The starting design is an antibody Fv modelled against the bacterial sulfur carrier protein ThiS. All structures, and all judgements of whether a change strengthens, weakens or preserves binding, are computed rather than measured.

Target sequence: MIQVNGKDFEWEEDLTVQKLLEKKRYTYPKIIVKVNDHLIPKEEYELTPIHDGDDVKVIHLLAGG

Starting design: VH: QVQLQQSGSEMARPGASVKLPCKASGDSKGVLYLHWVKQRHGHGPEWIGNIYSELNYINYAEKFKNKVTLTVDRSSRTVYMHLSRLTSEDSAVYYCTRYSALYGSWYWGQGTSLTVSS VL: DILMTQTPLSLPVSLGDQASISCRSSQNLQTSSGINYLEWYLQRPGQSPKLLIYKASNRHSGVPDRFSGSGSGTDFTLKISRVEAEDLGIYYCFQGRFLPSTFGGGTKLEIK

Binder residues are marked HC (heavy chain) or LC (light chain), and unmarked residues belong to ThiS. Numbering is sequential along each chain.

HC Tyr33, Tyr52, Leu55 and Tyr57 cover a hydrophobic patch formed by the target's Ile32, Leu39, Pro41 and Leu61. On the adjoining helix, Lys42 forms a salt bridge with HC Glu54, while Glu43 and Glu44 pair with HC Arg98. The light chain meets the target's loop residues Asn36, His38, Gly53 and Asp54.

## Variant 1

The substitutions are HC Tyr33 to Trp, HC Leu55 to Gln and LC Ser33 to Tyr. The first two original residues lie on the hydrophobic patch, and the serine hydrogen-bonds to Asp54. Given these changes, the binder is predicted to bind worse than the starting design, which remains the running best. No reliable pose emerges, so crowding by the larger rings is only a possible cause.

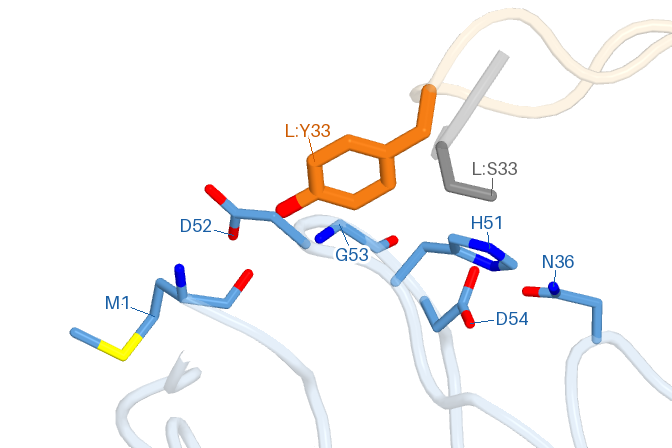
LC Ser33 to Tyr is overlaid on the earlier pose near Gly53 and Asp54, with the old side chain gray, the new one orange and target residues blue. Only one of the repeated predictions is pictured each time, with dashes for its possible hydrogen bonds; the text follows the consensus of the predictions, so the two can differ.

## Variant 2

This variant combines LC Thr31 to Val, LC Ser33 to Gly, LC Tyr37 to Phe and LC Arg97 to Asn. The first three originally contact Asn36, Asp54 and His38 respectively, and the arginine grazes the His38 loop. Predicted affinity is similar to that of the running best, which stands. The Asp54 hydrogen bond disappears, but packing on Asn36 and His38 persists and may compensate.

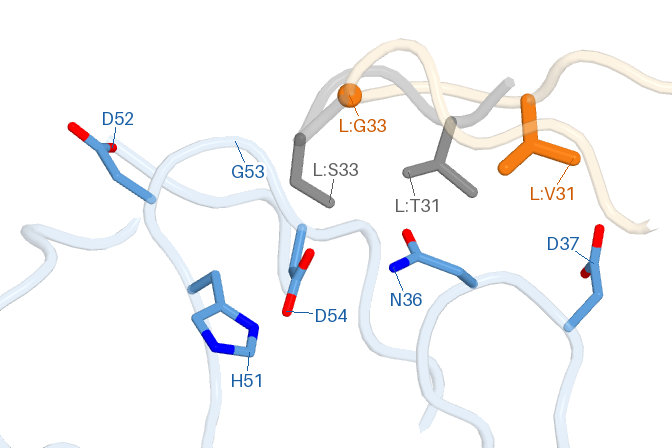
LC Ser33 to Gly and LC Thr31 to Val appear with Asn36, Gly53 and Asp54.

## Variant 3

HC Ser100 to Arg and LC Tyr37 to His replace residues that brush Glu44 and rest against His38, respectively. Were the binder to take on both, no change in binding would be expected, and neither is kept. The histidine only skims His38, and LC Ser33 loses its Asp54 bond. HC Trp106 now meets His38, perhaps offsetting these losses.

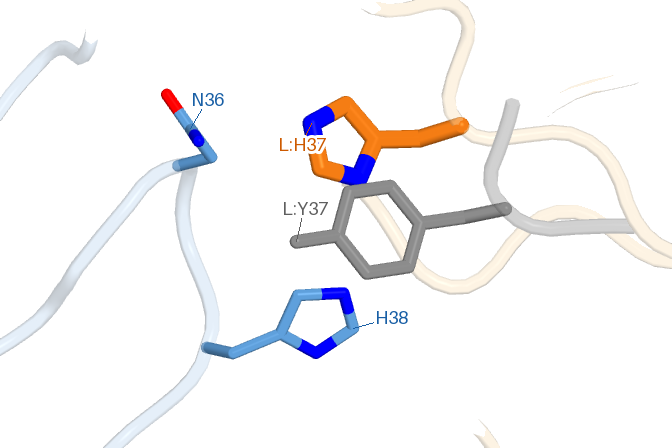
LC Tyr37 to His is shown with Asn36 and His38.

## Variant 4

LC Phe98 to Val and LC Ser101 to Tyr alter residues with no lasting target contact. Following these substitutions, predicted binding is enhanced, and the variant becomes the running best. The tyrosine just reaches His38, while LC Arg97 gains a salt bridge with Asp37. The benefit may be indirect, through repositioning of the binder's loop.

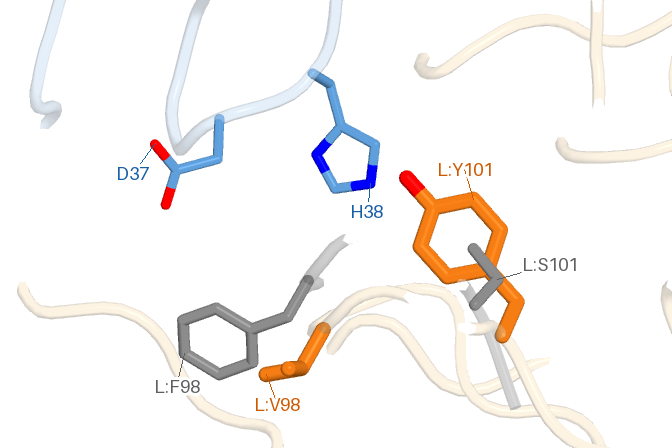
LC Ser101 to Tyr and LC Phe98 to Val appear with Asp37 and His38.

## Variant 5

HC Leu55 to Ser changes a residue lying against Ile32 and Leu61, and LC Ser32 to Asp changes one bonded to the Gly53 backbone. The computed verdict is strongly detrimental, and the pair is dropped. The pose is uncertain. Serine may cover the patch poorly, or aspartate may be repelled by Asp52 and Asp54.

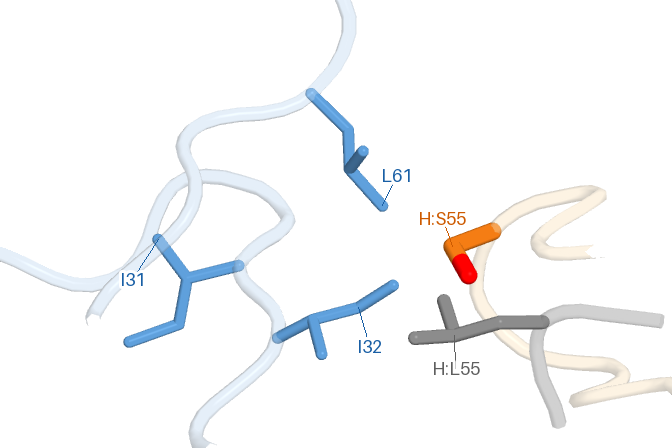
HC Leu55 to Ser is shown with Ile31, Ile32 and Leu61.

## Variant 6

HC Tyr57 to Thr accompanies LC Thr31 to Val. The tyrosine contacts Ile32 and Leu39 and hydrogen-bonds to Lys34, while LC Thr31 touches Asn36. With both changes, the binder is expected to bind no differently, so the running best stands. HC Thr57 keeps only Leu39, LC Val31 keeps Asn36, and the Asp37 salt bridge is lost. The tyrosine ring seems dispensable here.

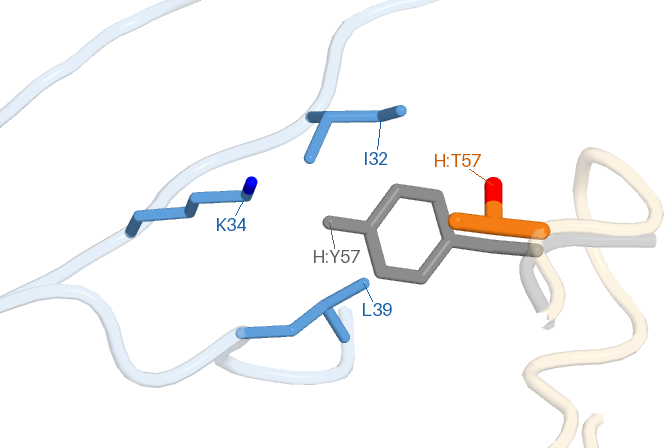
HC Tyr57 to Thr is shown with Ile32, Lys34 and Leu39.

## Variant 7

HC Tyr99 to Met replaces a residue grazing His38 and Glu44, and HC Leu102 to Phe replaces one resting on Leu47 and Thr48. Modelled affinity is about level with the running best, and neither is retained. The methionine makes no stable contact. The phenylalanine meets Ile40 and Thr48, apparently trading one hydrophobic contact for another.

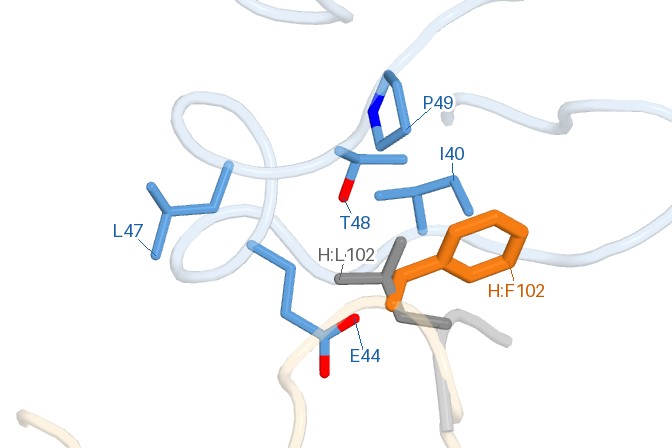
HC Leu102 to Phe is shown with Ile40, Leu47 and Thr48.

## Variant 8

HC Tyr33 to Asp changes the residue covering Leu39 and Pro41, and HC Leu55 to Arg changes the one covering Ile32 and Leu61. Were the binder to adopt them, the predicted result would be a loss of binding, so both are discarded. The aspartate no longer reaches Pro41. The arginine keeps the packing and bonds to the Ile31 backbone, but lies close to Lys42. Repulsion, or the cost of burying charges, may be responsible.

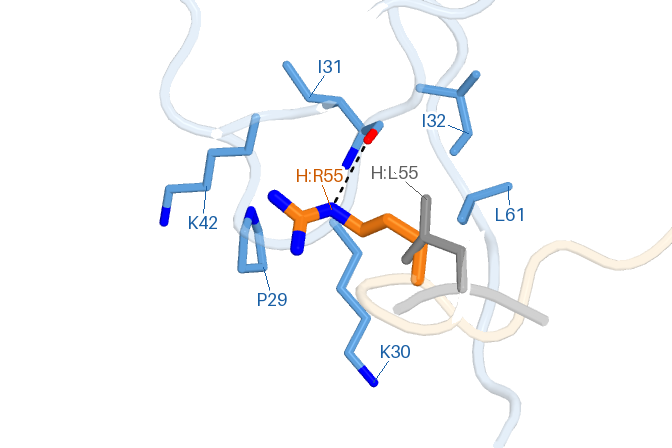
HC Leu55 to Arg is shown with Ile31, Ile32, Lys42 and Leu61.

## Variant 9

HC Tyr33 to Ser and LC Tyr37 to Arg replace two rings, the first on Leu39 and Pro41, the second on Asn36 and His38. Following these changes, predicted binding is greatly reduced, and the running best stands. The complex cannot be modelled with confidence, though lost aromatic packing is a plausible cause.

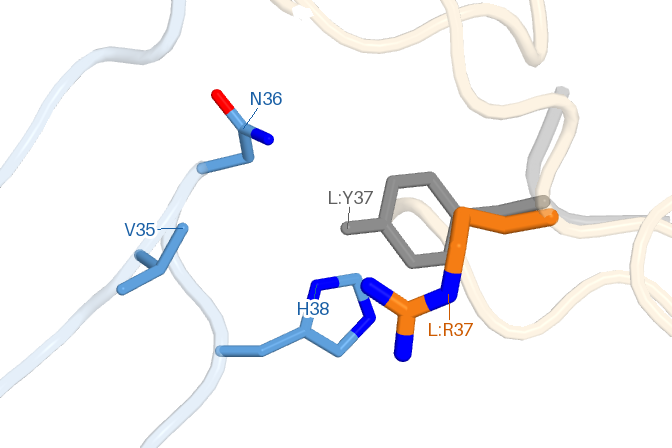
LC Tyr37 to Arg is overlaid on the earlier pose near Val35, Asn36 and His38.

## Variant 10

The substitutions are HC Lys29 to Phe, HC Leu55 to Ile, HC Leu102 to Arg and LC Tyr101 to Pro. The leucines contact the surfaces around Ile32 and Leu47, while the lysine brushes Glu43 and the tyrosine His38. The set is computed to be detrimental and is dropped. Without a dependable pose, no single substitution can be blamed.

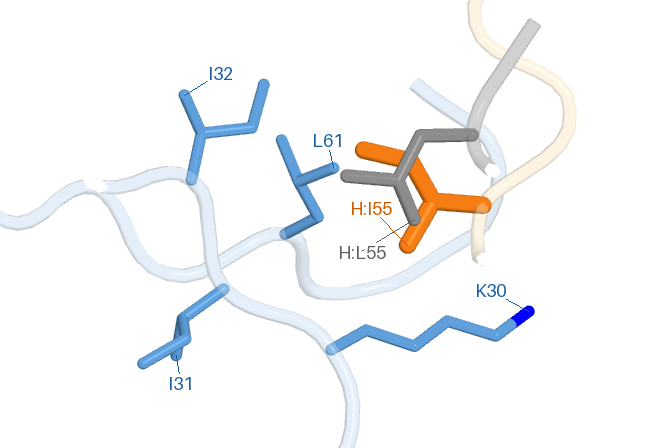
HC Leu55 to Ile is shown with Lys30, Ile32 and Leu61.

## Variant 11

HC Tyr33 to Val alters the contact with Leu39 and Pro41, and HC Leu102 to Arg alters that with Leu47 and Thr48. Given this pair, the binder is predicted to bind far worse, so neither is kept. Its placement is unresolved, but either change could weaken hydrophobic packing.

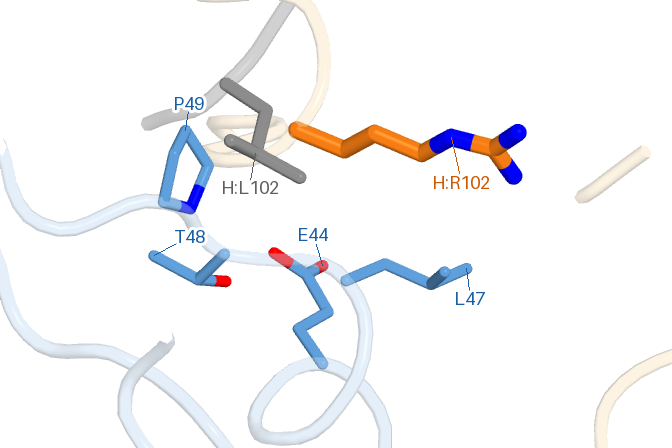
HC Leu102 to Arg is shown with Glu44, Leu47 and Thr48.

## Variant 12

This variant carries HC Ser100 to Asn, HC Leu102 to Tyr and LC Gly96 to His. The serine hydrogen-bonds to Glu44, the leucine lies on Leu47 and Thr48, and the glycine backbone bonds to His38. Predicted affinity is higher, making this the running best. The histidine adds packing and another hydrogen bond to His38, the tyrosine retains Leu47, and the asparagine only grazes Glu44. A firmer hold on His38 may contribute, although it is not tested alone.

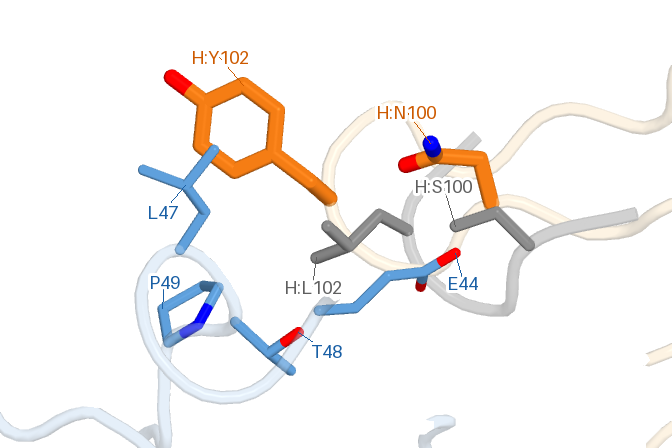
HC Leu102 to Tyr and HC Ser100 to Asn appear with Glu44, Leu47 and Thr48.

## Variant 13

HC Leu55 to Phe changes a residue touching Lys30, Ile32 and Leu61, and LC Val98 to Tyr changes one without a steady partner. Were the binder to take them on, predicted binding would be essentially unchanged, and the running best stands. The phenylalanine covers the same residues and the tyrosine remains unengaged, which may explain the tie despite loss of the Asp37 salt bridge.

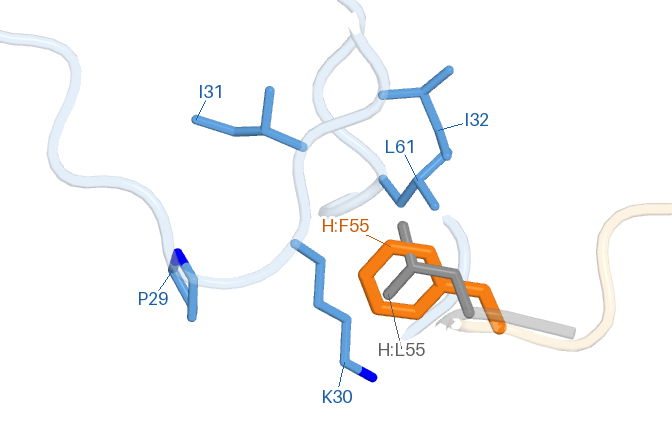
HC Leu55 to Phe is shown with Lys30, Ile32 and Leu61.

## Variant 14

HC Leu55 to Thr joins LC His96 to Ser, LC Val98 to Tyr and LC Leu99 to Glu. Beforehand, the first residue contacts Lys30, Ile32 and Leu61, the second holds His38, and the others make no persistent contact. Following these substitutions, modelled binding is enhanced, and all four enter the running best.

The threonine preserves the packing, and the serine preserves the His38 hydrogen bonds. The LC Glu99 backbone bonds to Asp37, HC Asn100 bonds to the Leu39 backbone, and HC Tyr102 moves from Leu47 to Val35 and His38. Closer engagement of this loop probably outweighs the lost salt bridge between HC Arg98 and the target's Glu44.

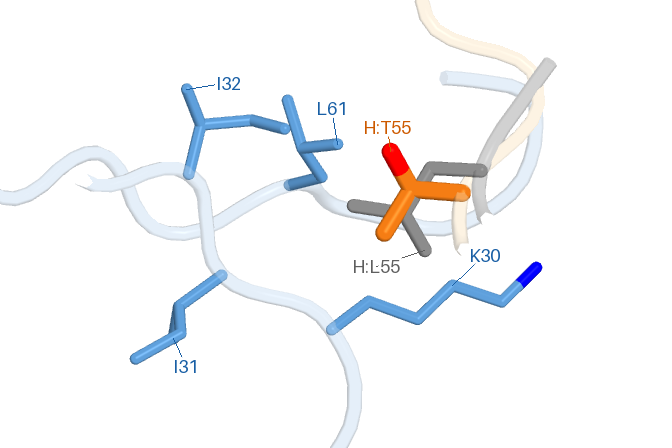
HC Leu55 to Thr is shown with Lys30, Ile32 and Leu61.

## Variant 15

HC Gly30 to Thr changes a residue with no regular contact, and HC Tyr103 to Leu changes one lying on Ile40, Pro41 and Glu44. The computed verdict is beneficial, and this becomes the running best. The threonine hydrogen-bonds to Glu43 through both backbone and side chain, while the leucine meets Ile40, Glu44 and Thr48. HC Arg98 releases Glu43, and LC Arg97 pairs with Asp55. The new polar contacts, the repacking or both could explain the gain.

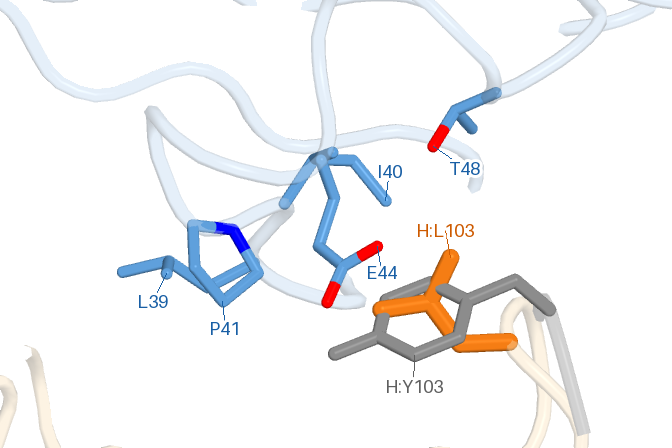
HC Tyr103 to Leu is shown with Ile40, Pro41, Glu44 and Thr48.

## Variant 16

The substitutions are HC Thr30 to Leu, HC Glu54 to Arg and HC Thr55 to Phe. The old residues respectively bond to Glu43, pair with Lys42 and cover the Ile32 patch. Given these changes, the binder is expected to bind much worse, so they are discarded. The Glu43 hydrogen bonds vanish, and the arginine puts a positive charge beside Lys42. These are likelier causes than the phenylalanine, which keeps its contacts and is tolerated in variant 13.

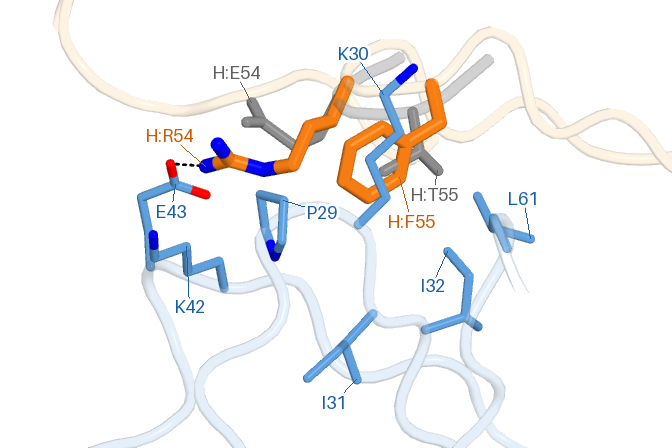
HC Thr55 to Phe and HC Glu54 to Arg appear with Ile32, Lys42 and Leu61.

## Variant 17

HC Tyr102 to Arg accompanies LC Tyr37 to Phe. HC Tyr102 now nestles among Val35, His38, Ile40 and Thr48, hydrogen-bonding to His51, Asp54 and the Pro49 backbone. LC Tyr37 touches His38 and bonds to Asn36. Predicted affinity is far lower than that of the running best, which stands. The arginine merely brushes Glu44 and Leu47, while the phenylalanine keeps its packing but loses the hydrogen bond. Since variant 2 tolerates LC Phe37, vacating the HC Tyr102 site is the more probable cause.

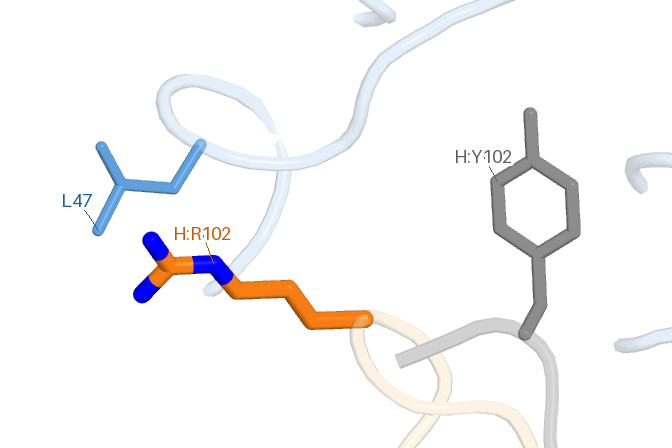
HC Tyr102 to Arg is shown near Leu47, with the old binder overlaid on the new pose.

## Final design

Variant 15 is the overall best. Its interface is modelled with confidence, and it is predicted to bind far better than the starting design. It accumulates the substitutions of variants 4, 12, 14 and 15, ending with HC Thr30, Thr55, Asn100, Tyr102 and Leu103, and LC Ser96, Tyr98, Glu99 and Tyr101.

Final sequence: VH: QVQLQQSGSEMARPGASVKLPCKASGDSKTVLYLHWVKQRHGHGPEWIGNIYSETNYINYAEKFKNKVTLTVDRSSRTVYMHLSRLTSEDSAVYYCTRYNAYLGSWYWGQGTSLTVSS VL: DILMTQTPLSLPVSLGDQASISCRSSQNLQTSSGINYLEWYLQRPGQSPKLLIYKASNRHSGVPDRFSGSGSGTDFTLKISRVEAEDLGIYYCFQSRYEPYTFGGGTKLEIK

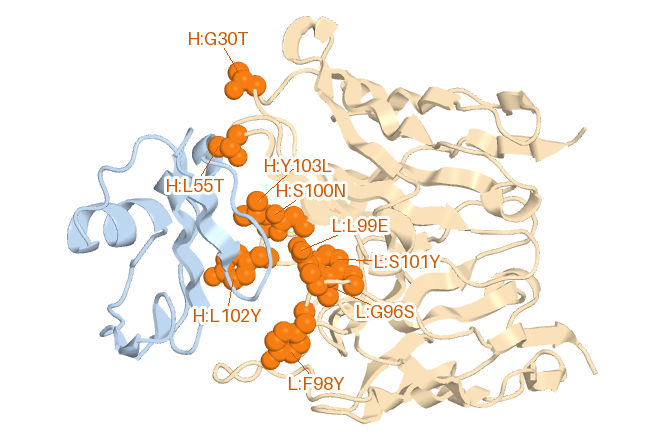
The final complex shows ThiS in pale blue and the binder in pale orange, with side chains that differ from the start as orange spheres.

## What ThiS wants from a binder

Because substitutions always come in groups, preferences at single positions are inferences. The predictions favor uncharged cover for the hydrophobic patch, with tyrosines at HC 33 and 52 and threonine, leucine or phenylalanine at HC 55. Around Ile40 and Thr48, they favor HC Leu103 together with HC Tyr102, which can both pack and hydrogen-bond.

At the target's helix, they favor an acid at HC 54 facing Lys42 and a hydrogen-bond donor at HC 30 facing Glu43. The loop from Asn36 to Leu39 suits an aromatic ring at LC 37 and hydrogen-bonding side chains at LC 96, LC 101 and HC 100.

The predictions argue against replacing HC Tyr33 or placing arginine at HC 102, since every such variant fares worse. They also disfavor positive charge at HC 54 or 55, close to the target's Lys42.